# Side-chain swaps in a minibinder against a TrkA family protein

A phenylalanine on a helix of the target, a TrkA family protein, lay against an alanine and a tyrosine of a 73-residue helical minibinder. The rest of the site mixed small and nonpolar side chains with charged ones.

Target sequence: MLATHAPSPSRTDVLICLDNQQIASRISSLLSQQGLTVAAIPTADLQEWFDPTGCHLVVTHTAMIGDVRRRLNLPVVNIETFIFERPDHVTEGAARQFDGNAFVKRIFSVMNGTQRRAAE

Starting binder: EEEERIYARRLLNIVEEALKNYEEYARKYGMKPFSEEEIIWDLIEEFSEAYGLPSSYYRRFFNEIRRELRRRR

The predicted pose of the binder on its target:
């Protein structure tokens, strides 16, 4: 008889709570490439029923930080801090870019800080 | 000094965009859990930690951002 634990929800390292699904998908792909288990939920689904067990942090944006902190006791990383415009770009509608390297570095820094506090 | 100015300008742009998005979200959902000042401080701290900037910059960033926001309104 095989044991089974039906496929339970896998442990999630990083939760993504963003309204823009295209951005959420890009962030999810970026973090998954780093070996992290990522789950994305719409802001409307951020209910008290969600179980963040095992989750290290939440990726969101300024508008949702209050709701996230009220409902989840997790560190938050705000994606808006990593958006920048290229220097010397003079055109109207200068291209905004996302500093993915700094973002990933921040994610692991927050995760390491959580582990160190727990490890004593 | 010039590095600080570059970061301050980037941070101002980040703050402006974040406040616009926050206003839209707050209107749509009827929730305003943070004041403008709290949002600015949160962004300064997150930005500075992400880019390794010293906390000695925080007050100057905060003052400069508030001054520029009042000017642009």
């Amino acid at each position: 008889m095989l044991a089974t634990h039906a496929p339970s929800p896998s442990r999630t390292d990083v939760l993504i709570c963003l309204d823009n699904q295209q951005i959420a998908s890009r962030i999810s792909s970026l973090l998954s490439q780093q070996g992290l288990t990522v789950a994305a939920i719409p802001t409307a689904d951020l209910q008290e029923w969600f179980d963040p067990t095992g989750c290290h942090l939440v990726v969101t944006h300024t508008a949702m930080i209050g709701d996230v902190r009220r409902r989840l006791n997790l560190p938050v990383v705000n994606i808006e801090t990593f958006i920048f415009e290229r220097p010397d770009h003079v055109t109207e509608g200068a291209a905004r870019q996302f500093d993915g390297n700094a973002f990933v570095k921040r994610i692991f820094s927050v995760m390491n800080g959580t582990q160190r506090r727990a490890a004593e | 000094e010039e590095e600080e100015r570059i970061y301050a300008r980037r941070l101002l742009n980040i703050v402006e965009e974040a406040l616009k998005n926050y206003e839209e979200y707050a209107r749509k959902y009827g929730m305003k859990p943070f004041s403008e000042e709290e949002i600015i401080w949160d962004l300064i701290e997150e930005f500075s930690e992400a880019y390794g900037l010293p906390s000695s910059y925080y007050r100057r960033f905060f003052n400069e951002i508030r001054r520029e926001l009042r000017r642009r309104r």

All structures and outcomes here were computed predictions, not measurements.

The binder's first helix ran across the site from R10 to Y25. Its second helix placed A50 and Y51 against that phenylalanine, target F82, and formed salt bridges with target R69 and R106. Each candidate was made from the current lead, initially the starting binder.

## I14→E/Y25→L

With I14→E/Y25→L applied, predicted binding fell sharply. On the first helix, I14 had rested on target T81, while Y25 had covered target A63 and M64 and hydrogen-bonded to target D67. The candidate could not be placed reliably. Burying a charge or losing the tyrosine could each have been costly.

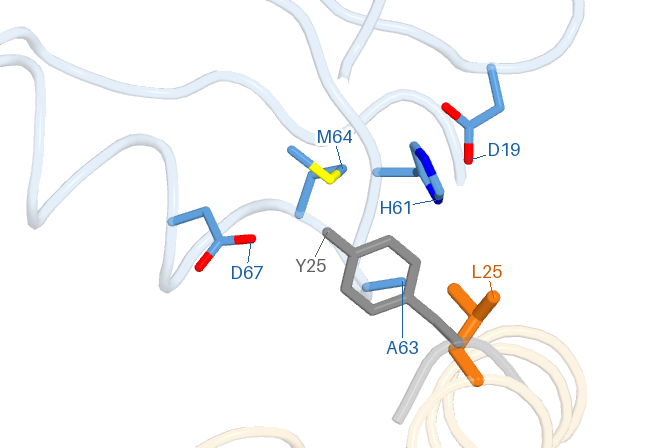
Y25→L laid onto the earlier pose near target D19, H61, A63, M64 and D67, with the old side chain gray, the new one orange and target residues blue. Here and below, any dashes link polar atoms that lie close in one sampled model; the description keeps to bonds found in a majority of the models.

## E17→F

The binder with E17→F was predicted to outbind the current lead by a wide margin. The first-helix glutamate had formed a salt bridge with target R96, whereas the ring lay against target E80, I83 and R96. Nearby, binder R10 gained a hydrogen bond to the backbone of target I83 and binder N13 engaged target E85, although binder F34 and E46 each lost a contact.

Arginine and glutamate have nonpolar stems, and covering them along with an isoleucine was probably worth more than an exposed charge pair. This candidate became the current lead.

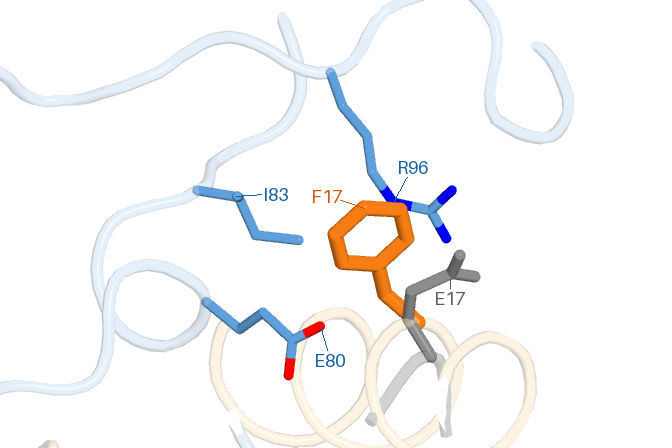
E17→F beside target E80, I83 and R96.

## I14→T/Y22→W

The I14→T/Y22→W variant showed greatly reduced modelled binding. Binder I14 had touched target T81 and I83, and Y22, farther along the same helix, had touched target A63. No dependable pose emerged, and this pair alone could not show which swap mattered.

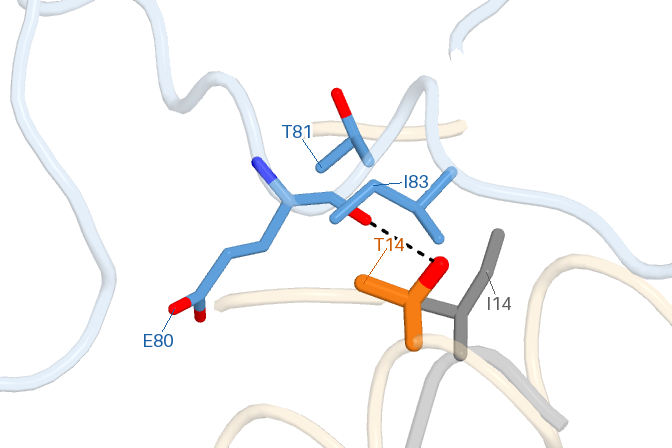
I14→T beside target E80, T81 and I83.

## A18→L/Y51→K

The model suggested that A18→L/Y51→K severely hindered recognition. Binder A18 had sat against target T62, while binder Y51 had met target F82 and A102 and hydrogen-bonded to target D99. Leucine may have crowded a small space, or lysine may have replaced the ring poorly, but the new pose was too uncertain to tell.

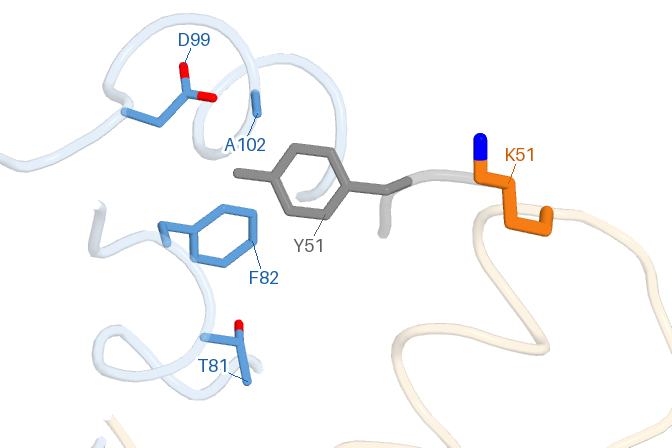
Y51→K laid onto the earlier pose near target T81, F82, D99 and A102.

## N13→S

Predicted engagement after N13→S was comparable to that of the current lead. The first-helix asparagine had hydrogen-bonded to target E85 and R96. Serine kept the R96 bond, reached the E85 backbone and touched target F84. Gains around binder E46 accompanied losses along the first helix. Either small polar residue seemed acceptable, and N13 was retained.

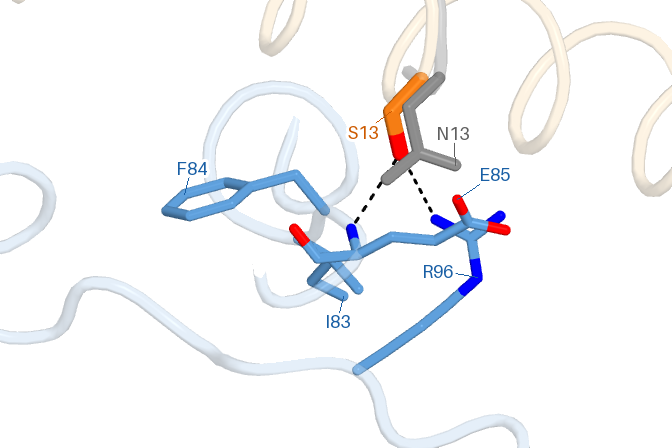
N13→S beside target I83, F84, E85 and R96.

## F17→E/Y51→N

With F17→E/Y51→N applied, binding was expected to be much weaker. Both helices lost an aromatic ring, one from target E80, I83 and R96 and the other from target F82 and A102, and no trustworthy pose remained. Undoing the earlier gain probably contributed, leaving the asparagine's share unknown.

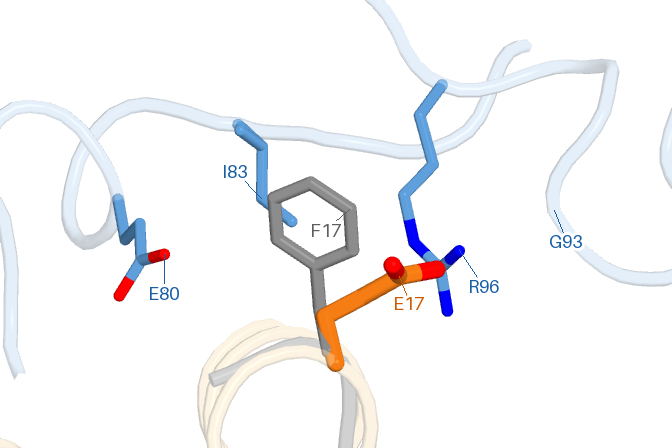
F17→E laid onto the earlier pose near target E80, I83, G93 and R96.

## F47→L

The binder with F47→L fell far short of the current lead in the predictions. The second-helix phenylalanine had only grazed target T81, and leucine made fuller contact, so local packing did not explain the drop. However, binder R10 lost its hold on target I83, F84 and D99. The ring may have helped position the binder's helices.

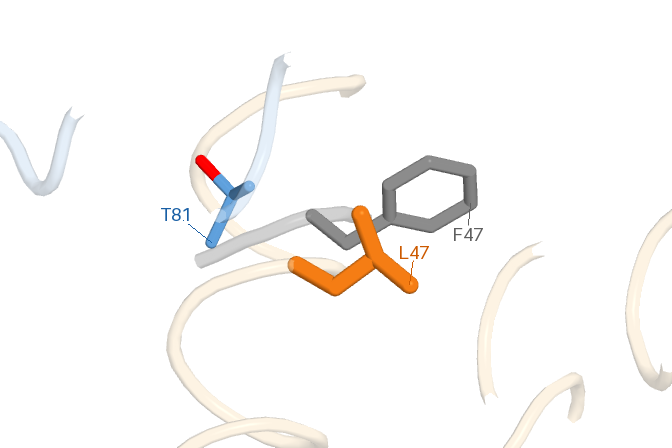
F47→L beside target T81.

## Y22→W

The Y22→W variant showed much poorer computed binding. Both rings rested on target A63. Elsewhere, binder F47 settled onto target T81 while binder I14 lost target I83. The larger indole perhaps shifted the first helix without finding enough new surface to compensate.

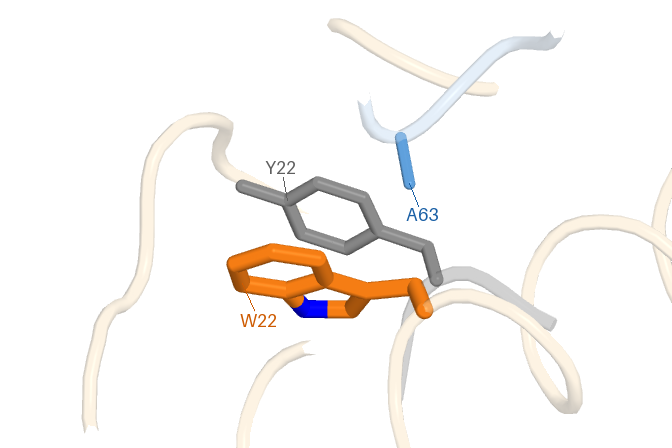
Y22→W beside target A63.

## Y25→N

The model suggested that Y25→N hindered recognition. The binder's tyrosine had spanned target D19, H61, A63 and M64, but asparagine reached only A63. Binder R10, I14 and F17 also lost contacts, despite gains at N13 and E46. A short amide apparently could not cover this broad patch.

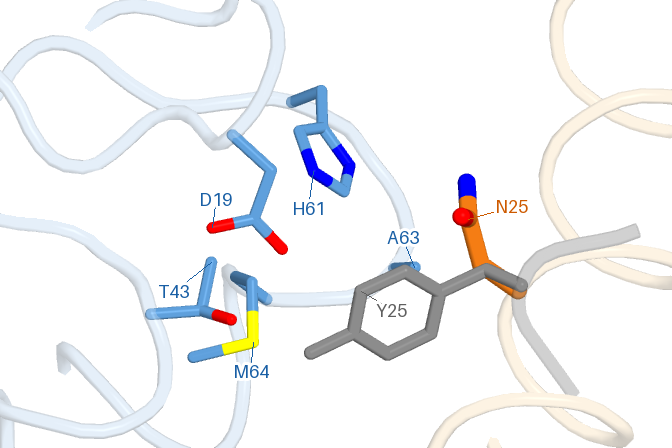
Y25→N beside target D19, T43, H61, A63 and M64.

## E46→L/Y57→W

Predicted engagement after E46→L/Y57→W improved on the current lead. On the second helix, E46 had formed a salt bridge with target R69 and a hydrogen bond with target N78. Leucine only brushed those residues and target I65, V76 and T81. Position 57, on the binder's third helix, made no lasting target contact before or after.

Binder R10 gained a hydrogen bond to the backbone of target F82 and binder F47 closed on target T81, while binder N13 lost its bond to target R96. Leucine may have suited the partly nonpolar patch, or tryptophan may have steadied the fold. Neither was tested alone, and both were carried forward in the new lead.

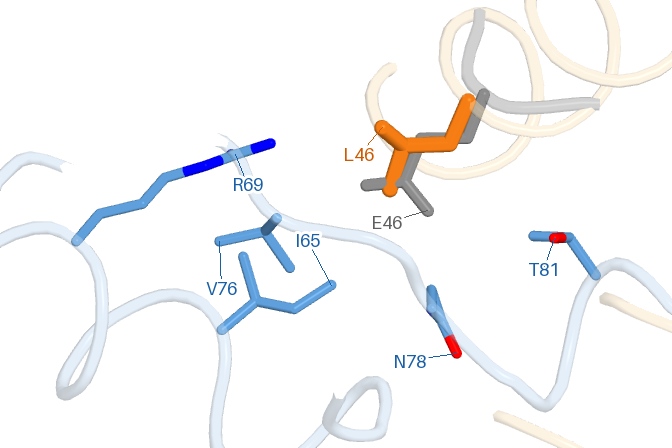
E46→L beside target I65, R69, V76, N78 and T81.

## Y22→W

With Y22→W applied to this lead, predicted binding dropped steeply. Tryptophan kept target A63 and added target T62, and binder L46 reached target I65. Yet binder R10, I14 and N21 lost contacts with target F82, I83 and E80, respectively. Extra bulk again seemed to unsettle the first helix.

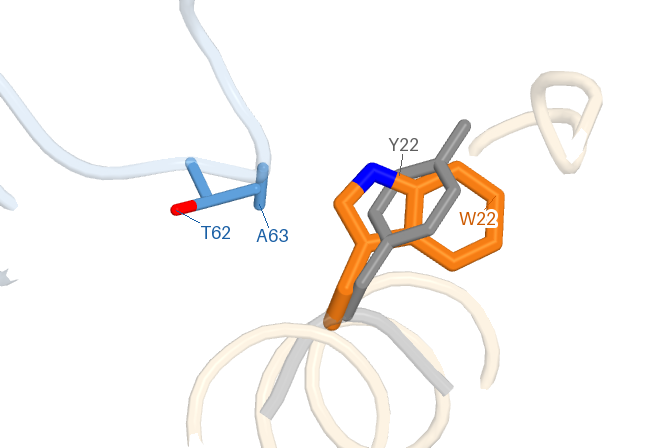
Y22→W beside target T62 and A63.

## S48→V/S55→E

The binder with S48→V/S55→E was predicted to underperform the current lead. These positions, on the second and third helices, had no persistent target contact in either form. Binder R10, Y25 and F47 nevertheless lost contacts with target F82, D19 and T81, respectively. The effect was presumably indirect, and its cause was unclear.

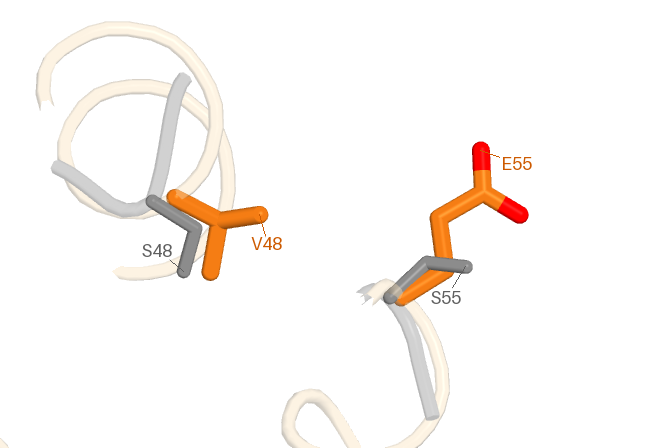
S48→V/S55→E, with no target residue near enough to draw.

## I14→T/Y22→W

The I14→T/Y22→W variant of this lead showed far weaker modelled binding. Binder I14 had covered target T81 and I83, and binder Y22 had covered target A63. As before, the pair left no credible pose, so L46 and W57 had not made it tolerable.

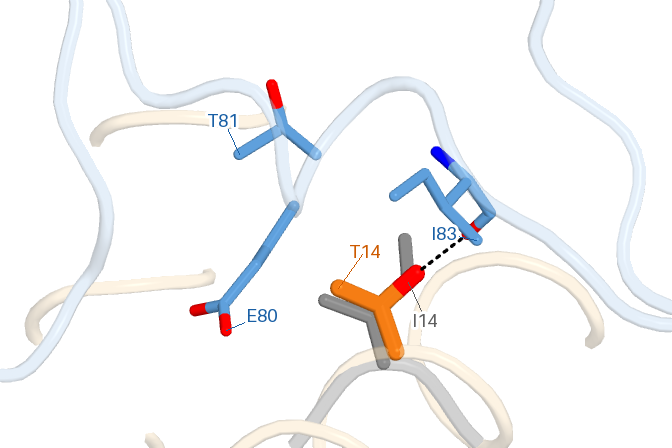
I14→T with target E80, T81 and I83.

## I14→T/Y58→A

The model suggested that I14→T/Y58→A strongly hindered recognition. Where isoleucine had sat firmly on target T81 and I83, threonine only skimmed them and target E80. Binder R10 lost its hydrogen bonds to the backbone of target F82 and I83. Third-helix position 58 had no stable target contact either way, though removing its ring could have affected the fold.

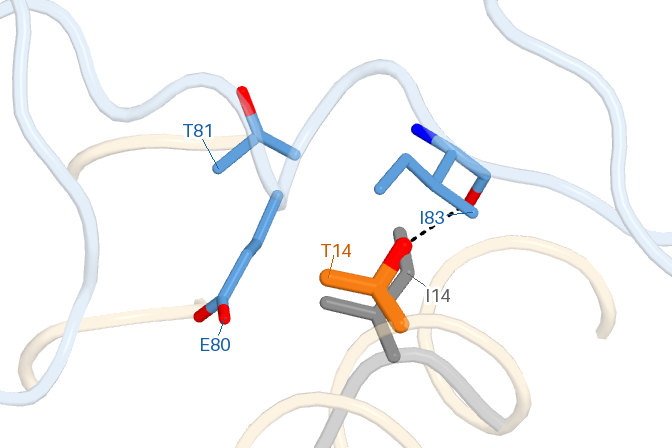
I14→T near target E80, T81 and I83.

## I14→T/F47→Y

Predicted engagement after I14→T/F47→Y was far below that of the current lead. Both original side chains had leaned on target T81, and each swap brought a hydroxyl to that nonpolar contact. Burying hydroxyls without partners could have been costly, but there was no reliable pose to check.

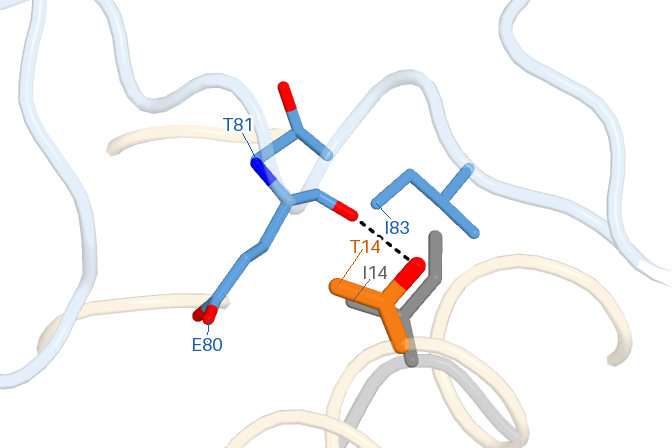
I14→T alongside target E80, T81 and I83.

## I14→T

With I14→T applied alone, computed binding was greatly reduced. Threonine still met target T81 and traded packing against target I83 for a hydrogen bond to its backbone. Binder R10 lost its bonds to the target backbone, and binder Y51 left target F82. This swap was therefore sufficient for a large loss, suggesting that a hydrogen bond could not replace isoleucine's nonpolar bulk.

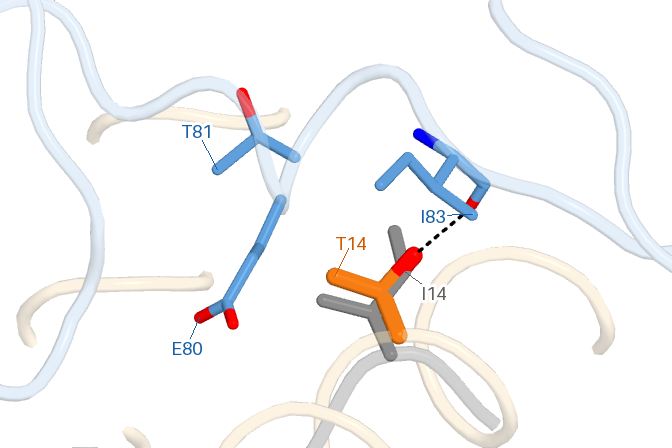
I14→T next to target E80, T81 and I83.

## I14→T/I44→V

The binder with I14→T/I44→V underperformed the current lead in the predictions. Threonine again touched target T81 and bonded to the backbone of target I83, and binder R10 again lost its backbone bonds. Binder Y51 gained packing against target D99, while binder A18 lost target T62. The drop was milder than with I14→T alone, so valine may have compensated partly. Any such effect was probably indirect, since second-helix position 44 never held a consistent target contact.

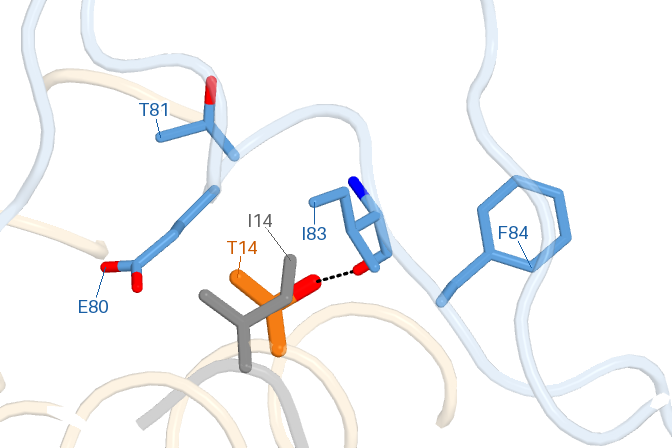
I14→T beside target E80, T81, I83 and F84.

## The final lead and what the target favored

The best design carried E17→F/E46→L/Y57→W and was predicted to bind far better than the start, with a confidently modelled interface.

Final binder: EEEERIYARRLLNIVEFALKNYEEYARKYGMKPFSEEEIIWDLIELFSEAYGLPSSWYRRFFNEIRRELRRRR

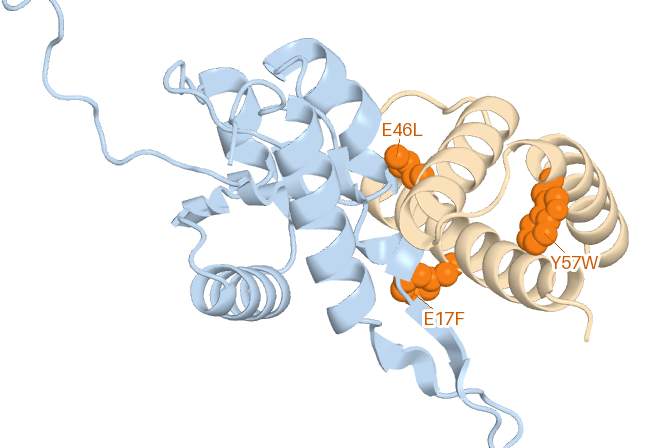
The final complex, with the target pale blue, the binder pale orange and the side chains from E17→F/E46→L/Y57→W as orange spheres.

On the binder's first helix, the predictions favored nonpolar cover for target E80, T81, I83 and R96, supplied by isoleucine at 14 and phenylalanine at 17. They preferred tyrosine at 22 and 25, around target A63, and accepted asparagine or serine at 13. Hydrogen bonds from binder R10 to the target backbone accompanied both gains.

On the second helix, they favored phenylalanine at 47 beside target T81, and leucine at 46 when paired with third-helix W57. The best design also kept A50 and Y51 against target F82, and salt bridges from D42 and E49 to target R69 and R106, although none of these was tested singly.

The swaps to avoid, according to the predictions, were a polar residue at binder position 14, glutamate at 17, tryptophan at 22, a short amide at 25 and leucine at 47. A new local contact was no assurance of better predicted binding when contacts along the first helix were lost with it.